Reading a nanobody interface on BTBD19

A histidine sits in a loop of human BTB/POZ domain-containing protein 19 (BTBD19), between an arginine and a helix bearing acidic side chains. Its ring can both form hydrogen bonds and pack against other rings, giving a binder two ways to engage it. Here we compare variants of a nanobody modelled on this site. All structures and outcomes are computed, and none has been checked by experiment.

Target sequence: MEPLGLVVHGKAEPFSAALRSLVNNPRYSDVCFVVGQERQEVFAHRCLLACRCNFFQRLLGTEPGPGVPSPVVLSTVPTEAFLAVLEFLYTNSVKLYRHSVLEVLTAAVEYGLEELRELCLQFVVKVLDVDLVCEALQVAVTFGLGQLQERCVAFIEAHSQEALRTRGFLELSAAALLPLLRSDKLCVDEAELVRAARSWARVGAAVLERPVAEVAAPVVKELRLALLAPAELSALEEQNRQEPLIPVEQIVEAWKCHALRRGDEARGAPCRRRRGTLPREHHRFLDLSFK

Starting nanobody: EVQLVESGGGLVQAGGSLRLFCAASGFTVSSNYMAWLRQAPGKRREWVADIYSGPSNDYVDSVKDRFTISRDNAKNTVSLQMNSLKPEDTAIYFCARRGYNWPSGVRVYDHWGQGTQVTVSS

The two are predicted to dock like this:
């Protein structure tokens, strides 16, 4: 009956560029955000935010208050990440950098931007390296991003010595550190892992203004002290007297394994070797425990 | 006491080169994540480059392939080699250290230098 119309398309780049020019532009803006610890003013346009994002639709509502509008405070998002979110909302595209992608991902999760979240996850996996992986693991644990967490743990298992020496490792929460310490696949010897755990706890102690032993308490049981040689255990005892890290009871249990020449067959974890465990004479007794 | 002191700024013609230095005291640059940022007249402070404790360096697109961030562990300095300079590179350049932010999990700059002026004439 009726002839069908024809959909025609203008060029995408000039259209996108025009909308991008409105990002943080006070022209035609009807909302001002105060963003991050710097309290940076960012100008935006309610219609673009509300139509593209349910979080902003609910946050901003439909009617500004009377008089001069009060700024909307978003204190937990860095300005660079917030501007990336706005660019995505305005233009359906954004350039991602390793420098800021974890902050953009965090914002995407918090604002319920599912597509941006998935795009950030794909980018993180693509650019993952030894300097990013621990920070990525922390974000994955914080927001329950299971696939990212598994990818990060696998990367660290394959590059254990390098990853444990990064600043990102020292910044991990206890909750993010636990999956690593539980892994049999770490390519690092237990003596080195104990040293890494002490370094981690020192940084946490300084930041949280707590004793090293309190910071380490949630994770120290995952250290497999039975794998250490007697000389290594003796050195650890001396270090522990000077700077407590590990409860004395845990060190005593390791000495009992040496004295009784037994592993803990019922548990397995305290004496089970990791991929990177260097051989020691007493390990022959522990190997019998795994059979 | 943590301090960062920038130097090496100045006036240069377009197409020229300049090398900025950041002298750090109170901490070691090799154990930390360091950055250069810049603030052009009338604009907010913007990220330029990162150097990590491992092998990674990152750059904003506008300076990629023209600027090189590096460090000298013996001198405890970070530097920024700036080649093929353009008038839009005119800014105050700041050296910064990334600090810990355990509660939020968000990277922050916890210490800044005073800045050094770079002016690129056309």

Numbering runs sequentially along each chain, without an antibody scheme. The histidine is the target's His99, which initially meets the nanobody's Trp47 and Asp50. The binding loops, CDR1 to CDR3, reach charged target residues including Asp131, Glu135 and Arg167. Each mutant is made from the incumbent, the best nanobody so far.

S31E+V106H changes CDR1's Ser31, whose backbone hydrogen-bonds to target Arg167, and CDR3's Val106, which rests on target Pro78. Should we expect binding to hold or change?

Prediction: It holds about level, and the incumbent stays. His106 hydrogen-bonds to target Gln37, while Glu31 only grazes Arg167 and binder Arg107 loses its salt bridge to target Glu135. Gains and losses may cancel.

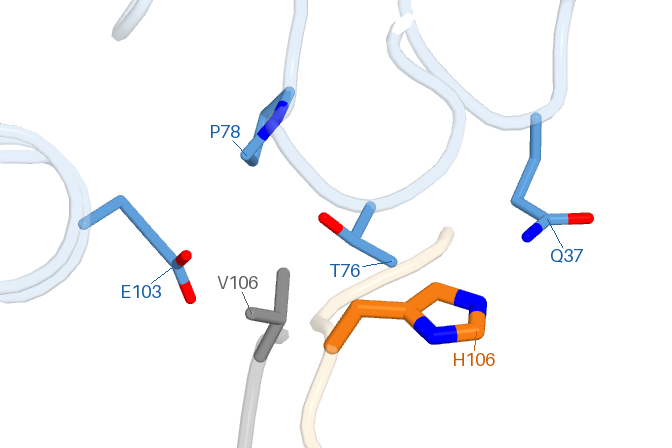
V106H near target Gln37 and Pro78, with the old side chain gray, the new one orange and target residues blue. Only one of the repeated predictions is pictured each time, with dashes for its possible hydrogen bonds; the text counts only contacts that most of the models share.

S31D+Y33W again replaces Ser31, along with Tyr33, which lies against target Arg167 and hydrogen-bonds to the backbone of Asp131 and Gly168. Is modelled binding stronger or weaker?

Prediction: Weaker. Trp33 keeps the Asp131 bond but trades Arg167 and Gly168 for packing on Asp131, Leu132 and Glu135. Binder Ser56 loses its bonds to Asp131. The larger ring may disturb this corner, though neither substitution is tested alone.

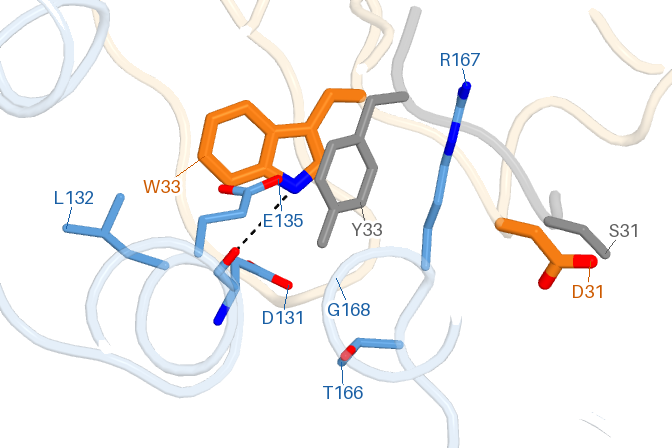
S31D+Y33W near target Asp131, Glu135 and Arg167.

S31E+R107N alters Ser31 and CDR3's Arg107, which pairs with target Glu135 and makes hydrogen bonds with His99 and Glu103. Is this predicted to be the better binder?

Prediction: No, far worse. No reliable pose emerges, so new contacts cannot be read. Glu31 was tolerated earlier, which casts suspicion on putting a short, neutral asparagine beside the target's glutamates.

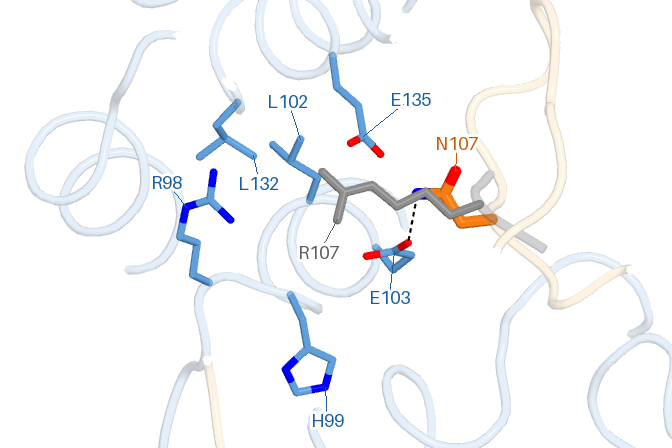
R107N near target His99, Glu103 and Glu135.

S31D+V106Y replaces the serine beside target Arg167 and the valine on target Pro78. Should we expect binding to shift?

Prediction: Yes, slightly for the better, making this the incumbent. Asp31 keeps the backbone bond. Tyr106 spreads across target residues 76 to 78, Glu103 and Thr106, and hydrogen-bonds to Glu110 and the Ala107 backbone. Its longer reach plausibly helps, although Asp31 may contribute.

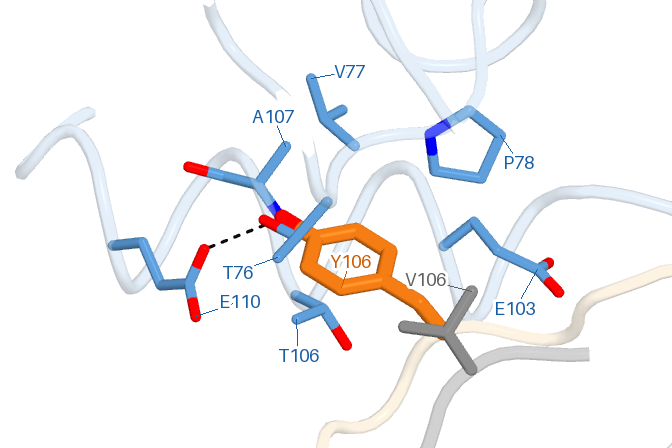
V106Y near target Pro78, Glu103 and Glu110.

G54K adds a side chain to CDR2's Gly54, whose backbone bonds to target Asp131. Stronger or weaker in the model?

Prediction: Weaker. Lys54 keeps that bond and gains a salt bridge to target Glu162, but binder Tyr33 and Ser53 lose their bonds to target Gly168 and Arg167, respectively. Glycine may allow a loop shape worth more than the added charge pair.

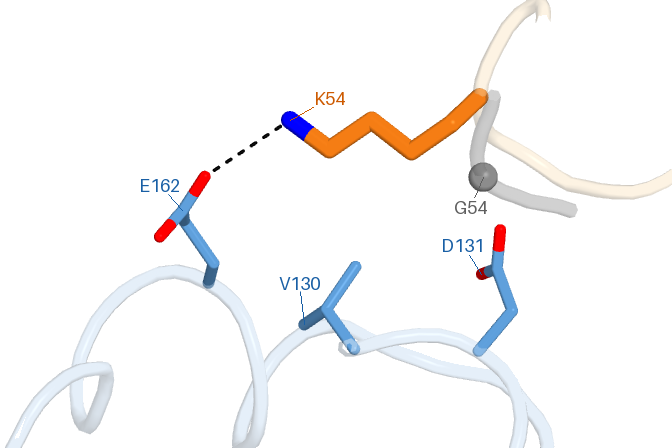
G54K near target Val130, Asp131 and Glu162.

N101D changes CDR3's Asn101, which has no lasting contact with the target. Is the mutant predicted to bind better?

Prediction: Yes, and it becomes the incumbent. Asp101 makes no steady contact either. Binder Arg98 switches from target Glu135 to His99, and binder Tyr100 leaves target Arg167. The effect seems indirect, and the contacts do not clearly explain it.

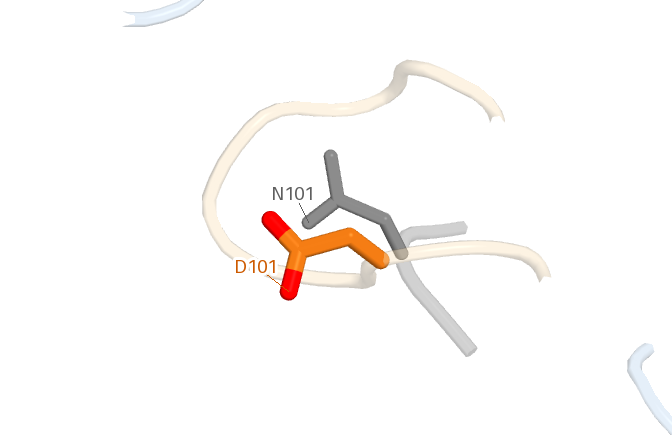
N101D, with no target residue close enough to draw.

P55N+D58S+Y106M replaces the proline on target Val130, the aspartate paired with target Arg98, and the tyrosine spanning target Pro78 and Glu110. Should we expect binding to stay intact or change?

Prediction: It stays about the same, so the incumbent remains. Asn55 brushes target Asp131, Ser58 loses steady contact, and Met106 still covers target residues 76 to 78. Binder Arg98 regains target Glu135, perhaps compensating. Neither Asp58's salt bridge nor Tyr106's hydroxyl looks essential.

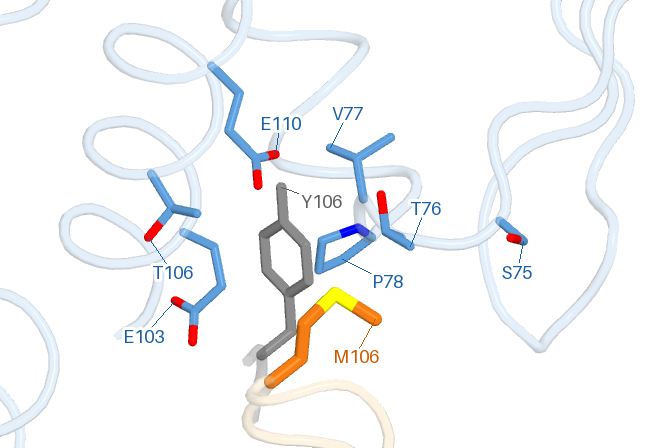
Y106M near target Thr76, Val77 and Pro78.

Y33H+D50L+S53R changes three hydrogen-bonding residues: Tyr33 bonds to target Asp131 and Gly168, Asp50 to target His99, and Ser53 to the target's Arg167 backbone. Is computed binding stronger or weaker?

Prediction: Weaker. His33 bonds to target Glu135, and Leu50 fails to hold His99. Arg53 forms salt bridges with target Glu135 and Glu171 but sits against the positive Arg167. Repulsion and a looser hold on His99 could both matter.

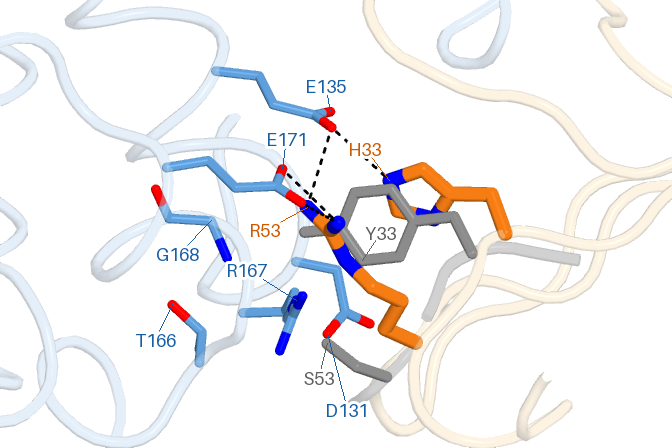
Y33H+S53R near target Glu135, Arg167 and Glu171.

D50F+P55G+N57T alters CDR2, where Asp50 holds target His99, Pro55 touches target Val130 and Asn57 has no steady partner. Is this predicted to be the better binder?

Prediction: Yes, and all three substitutions carry forward. Phe50 lies against His99, and binder Tyr52 now packs there too, bonding to its backbone. Gly55 and Thr57 only skim the target. Aromatic rings around the histidine and a more flexible loop may both help, but their shares cannot be separated.

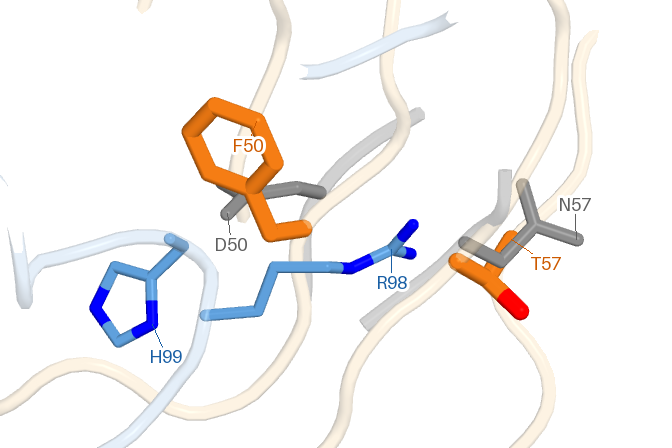
D50F+N57T near target Arg98 and His99.

G54H+G55R+S56Y enlarges three small residues. Gly54 and Ser56 hydrogen-bond to target Asp131, Gly55 grazes it, and Ser56 also bonds to target Arg98. Should we expect binding to hold or change?

Prediction: It changes, much for the worse. The model cannot place the nanobody with confidence. As with G54K, a likely reading is that this turn needs small residues to fit against Asp131.

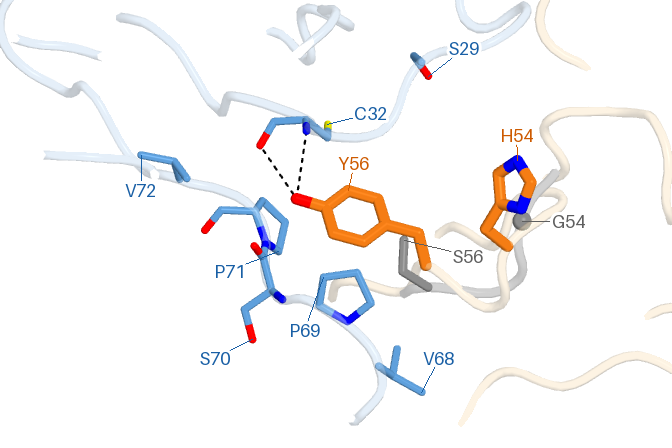
G54H+S56Y, with the old binder laid onto the new pose, near target Ser29, Pro69 and Pro71.

D31F+F50D+G55P replaces Asp31, now just brushing target Arg167, Phe50 on target His99, and Gly55 beside target Asp131. Is predicted binding stronger or weaker?

Prediction: Far weaker, with no trustworthy pose. Losing the ring on His99 and stiffening the turn may hurt. However, earlier incumbents carry Asp50 and Pro55, so Phe31 or the combination with Thr57 could also be responsible.

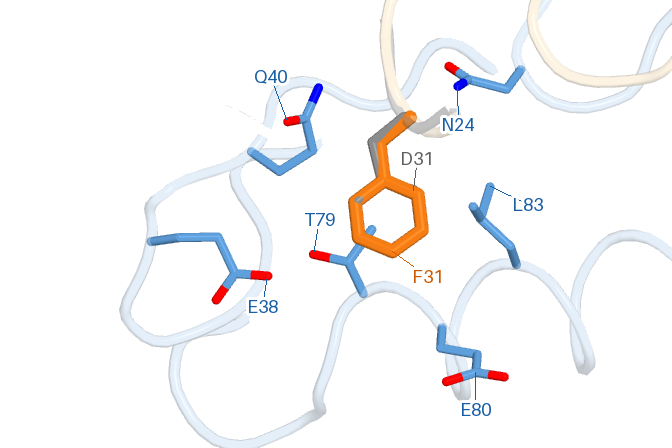
D31F, with the old binder laid onto the new pose, near target Gln40, Thr79 and Leu83.

F50D+G55P+S104D makes the same two CDR2 reversions and replaces CDR3's Ser104, which rests on target Thr76. Does the model favor it?

Prediction: No, it is far worse, and its placement is again uncertain. An extra negative charge may be unwelcome on this part of the target, but its effect is entangled with the reversions.

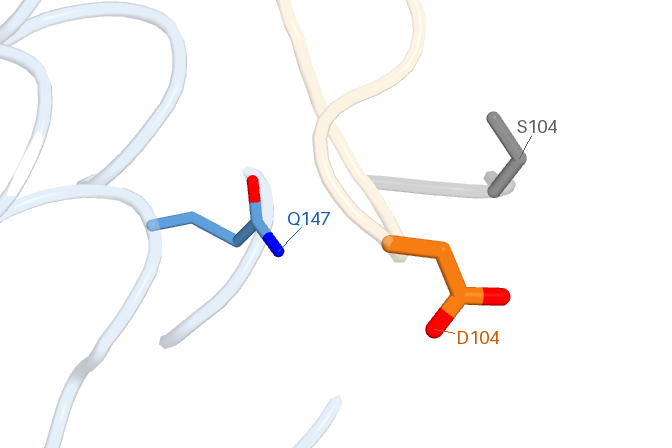
S104D, with the old binder laid onto the new pose, near target Gln147.

D58E lengthens Asp58, which forms a salt bridge with target Arg98 and bonds to the His99 backbone. Should we expect binding to move?

Prediction: It stays about level, and the incumbent is kept. Glu58 gives up the salt bridge but packs against target Tyr97 and Arg98 and hydrogen-bonds to Arg98 and His99. This looks like an even exchange at a tolerant position.

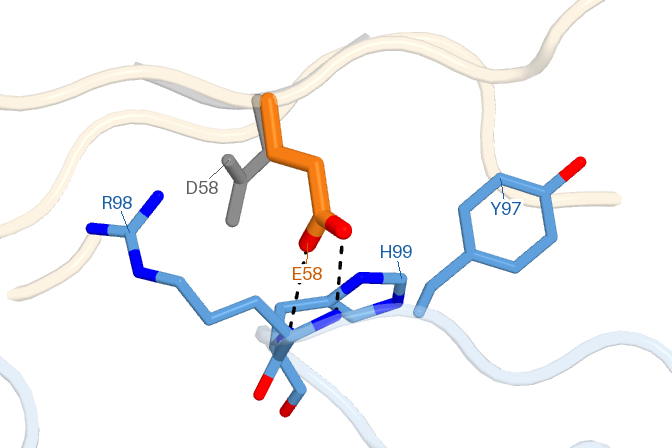
D58E near target Tyr97, Arg98 and His99.

Y33F+F50D+G55P combines the reversions beside target His99 and Asp131 with removal of the hydroxyl from Tyr33, which now bonds to target Glu135 and Gly168. Stronger or weaker in the model?

Prediction: Far weaker. Phe33 loses those partners and merely grazes His99, Asp50 still packs on His99, and Pro55 skims Asp131. Binder Ser53 loses its bond to target Arg167. The hydroxyl may help position the nanobody, though the reversions could share the blame.

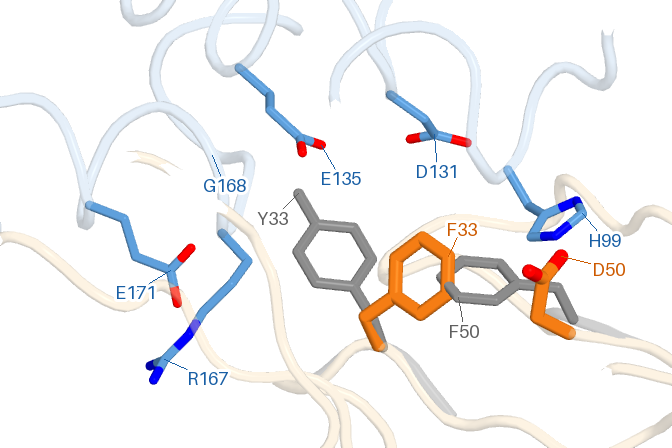
Y33F+F50D near target His99, Glu135 and Gly168.

The best design overall is S31D+D50F+P55G+N57T+N101D+V106Y. It has a confidently modelled interface and is predicted to be far better than the start.

Final nanobody: EVQLVESGGGLVQAGGSLRLFCAASGFTVSDNYMAWLRQAPGKRREWVAFIYSGGSTDYVDSVKDRFTISRDNAKNTVSLQMNSLKPEDTAIYFCARRGYDWPSGYRVYDHWGQGTQVTVSS

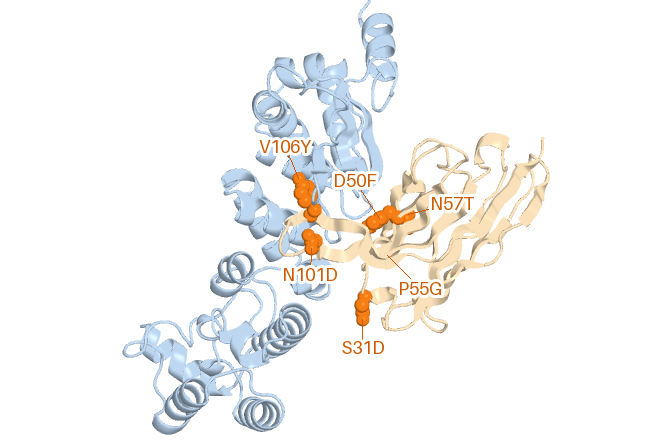
The final complex, with the target pale blue, the binder pale orange and side chains that differ from the start as orange spheres.

The predictions favor a binder that surrounds target His99 with aromatic side chains, here Trp47, Phe50 and Tyr52, and meets target Asp131 with small residues in the turn from 53 to 56. They favor keeping Tyr33 against target Glu135 and Gly168, and the positive Arg107 between target Glu103 and Glu135. At binder position 106, a long side chain such as tyrosine or methionine suits target residues 76 to 78. Aspartate is preferred to asparagine at binder position 101 despite making no steady contact, while position 58 accepts some variety.

The predictions disfavor crowding the CDR2 turn, placing a positive charge against target Arg167, replacing binder Tyr33 or Arg107, and giving up Phe50 and Gly55 together. Most of these warnings come from combined substitutions, so they apply more firmly to each combination than to any one residue.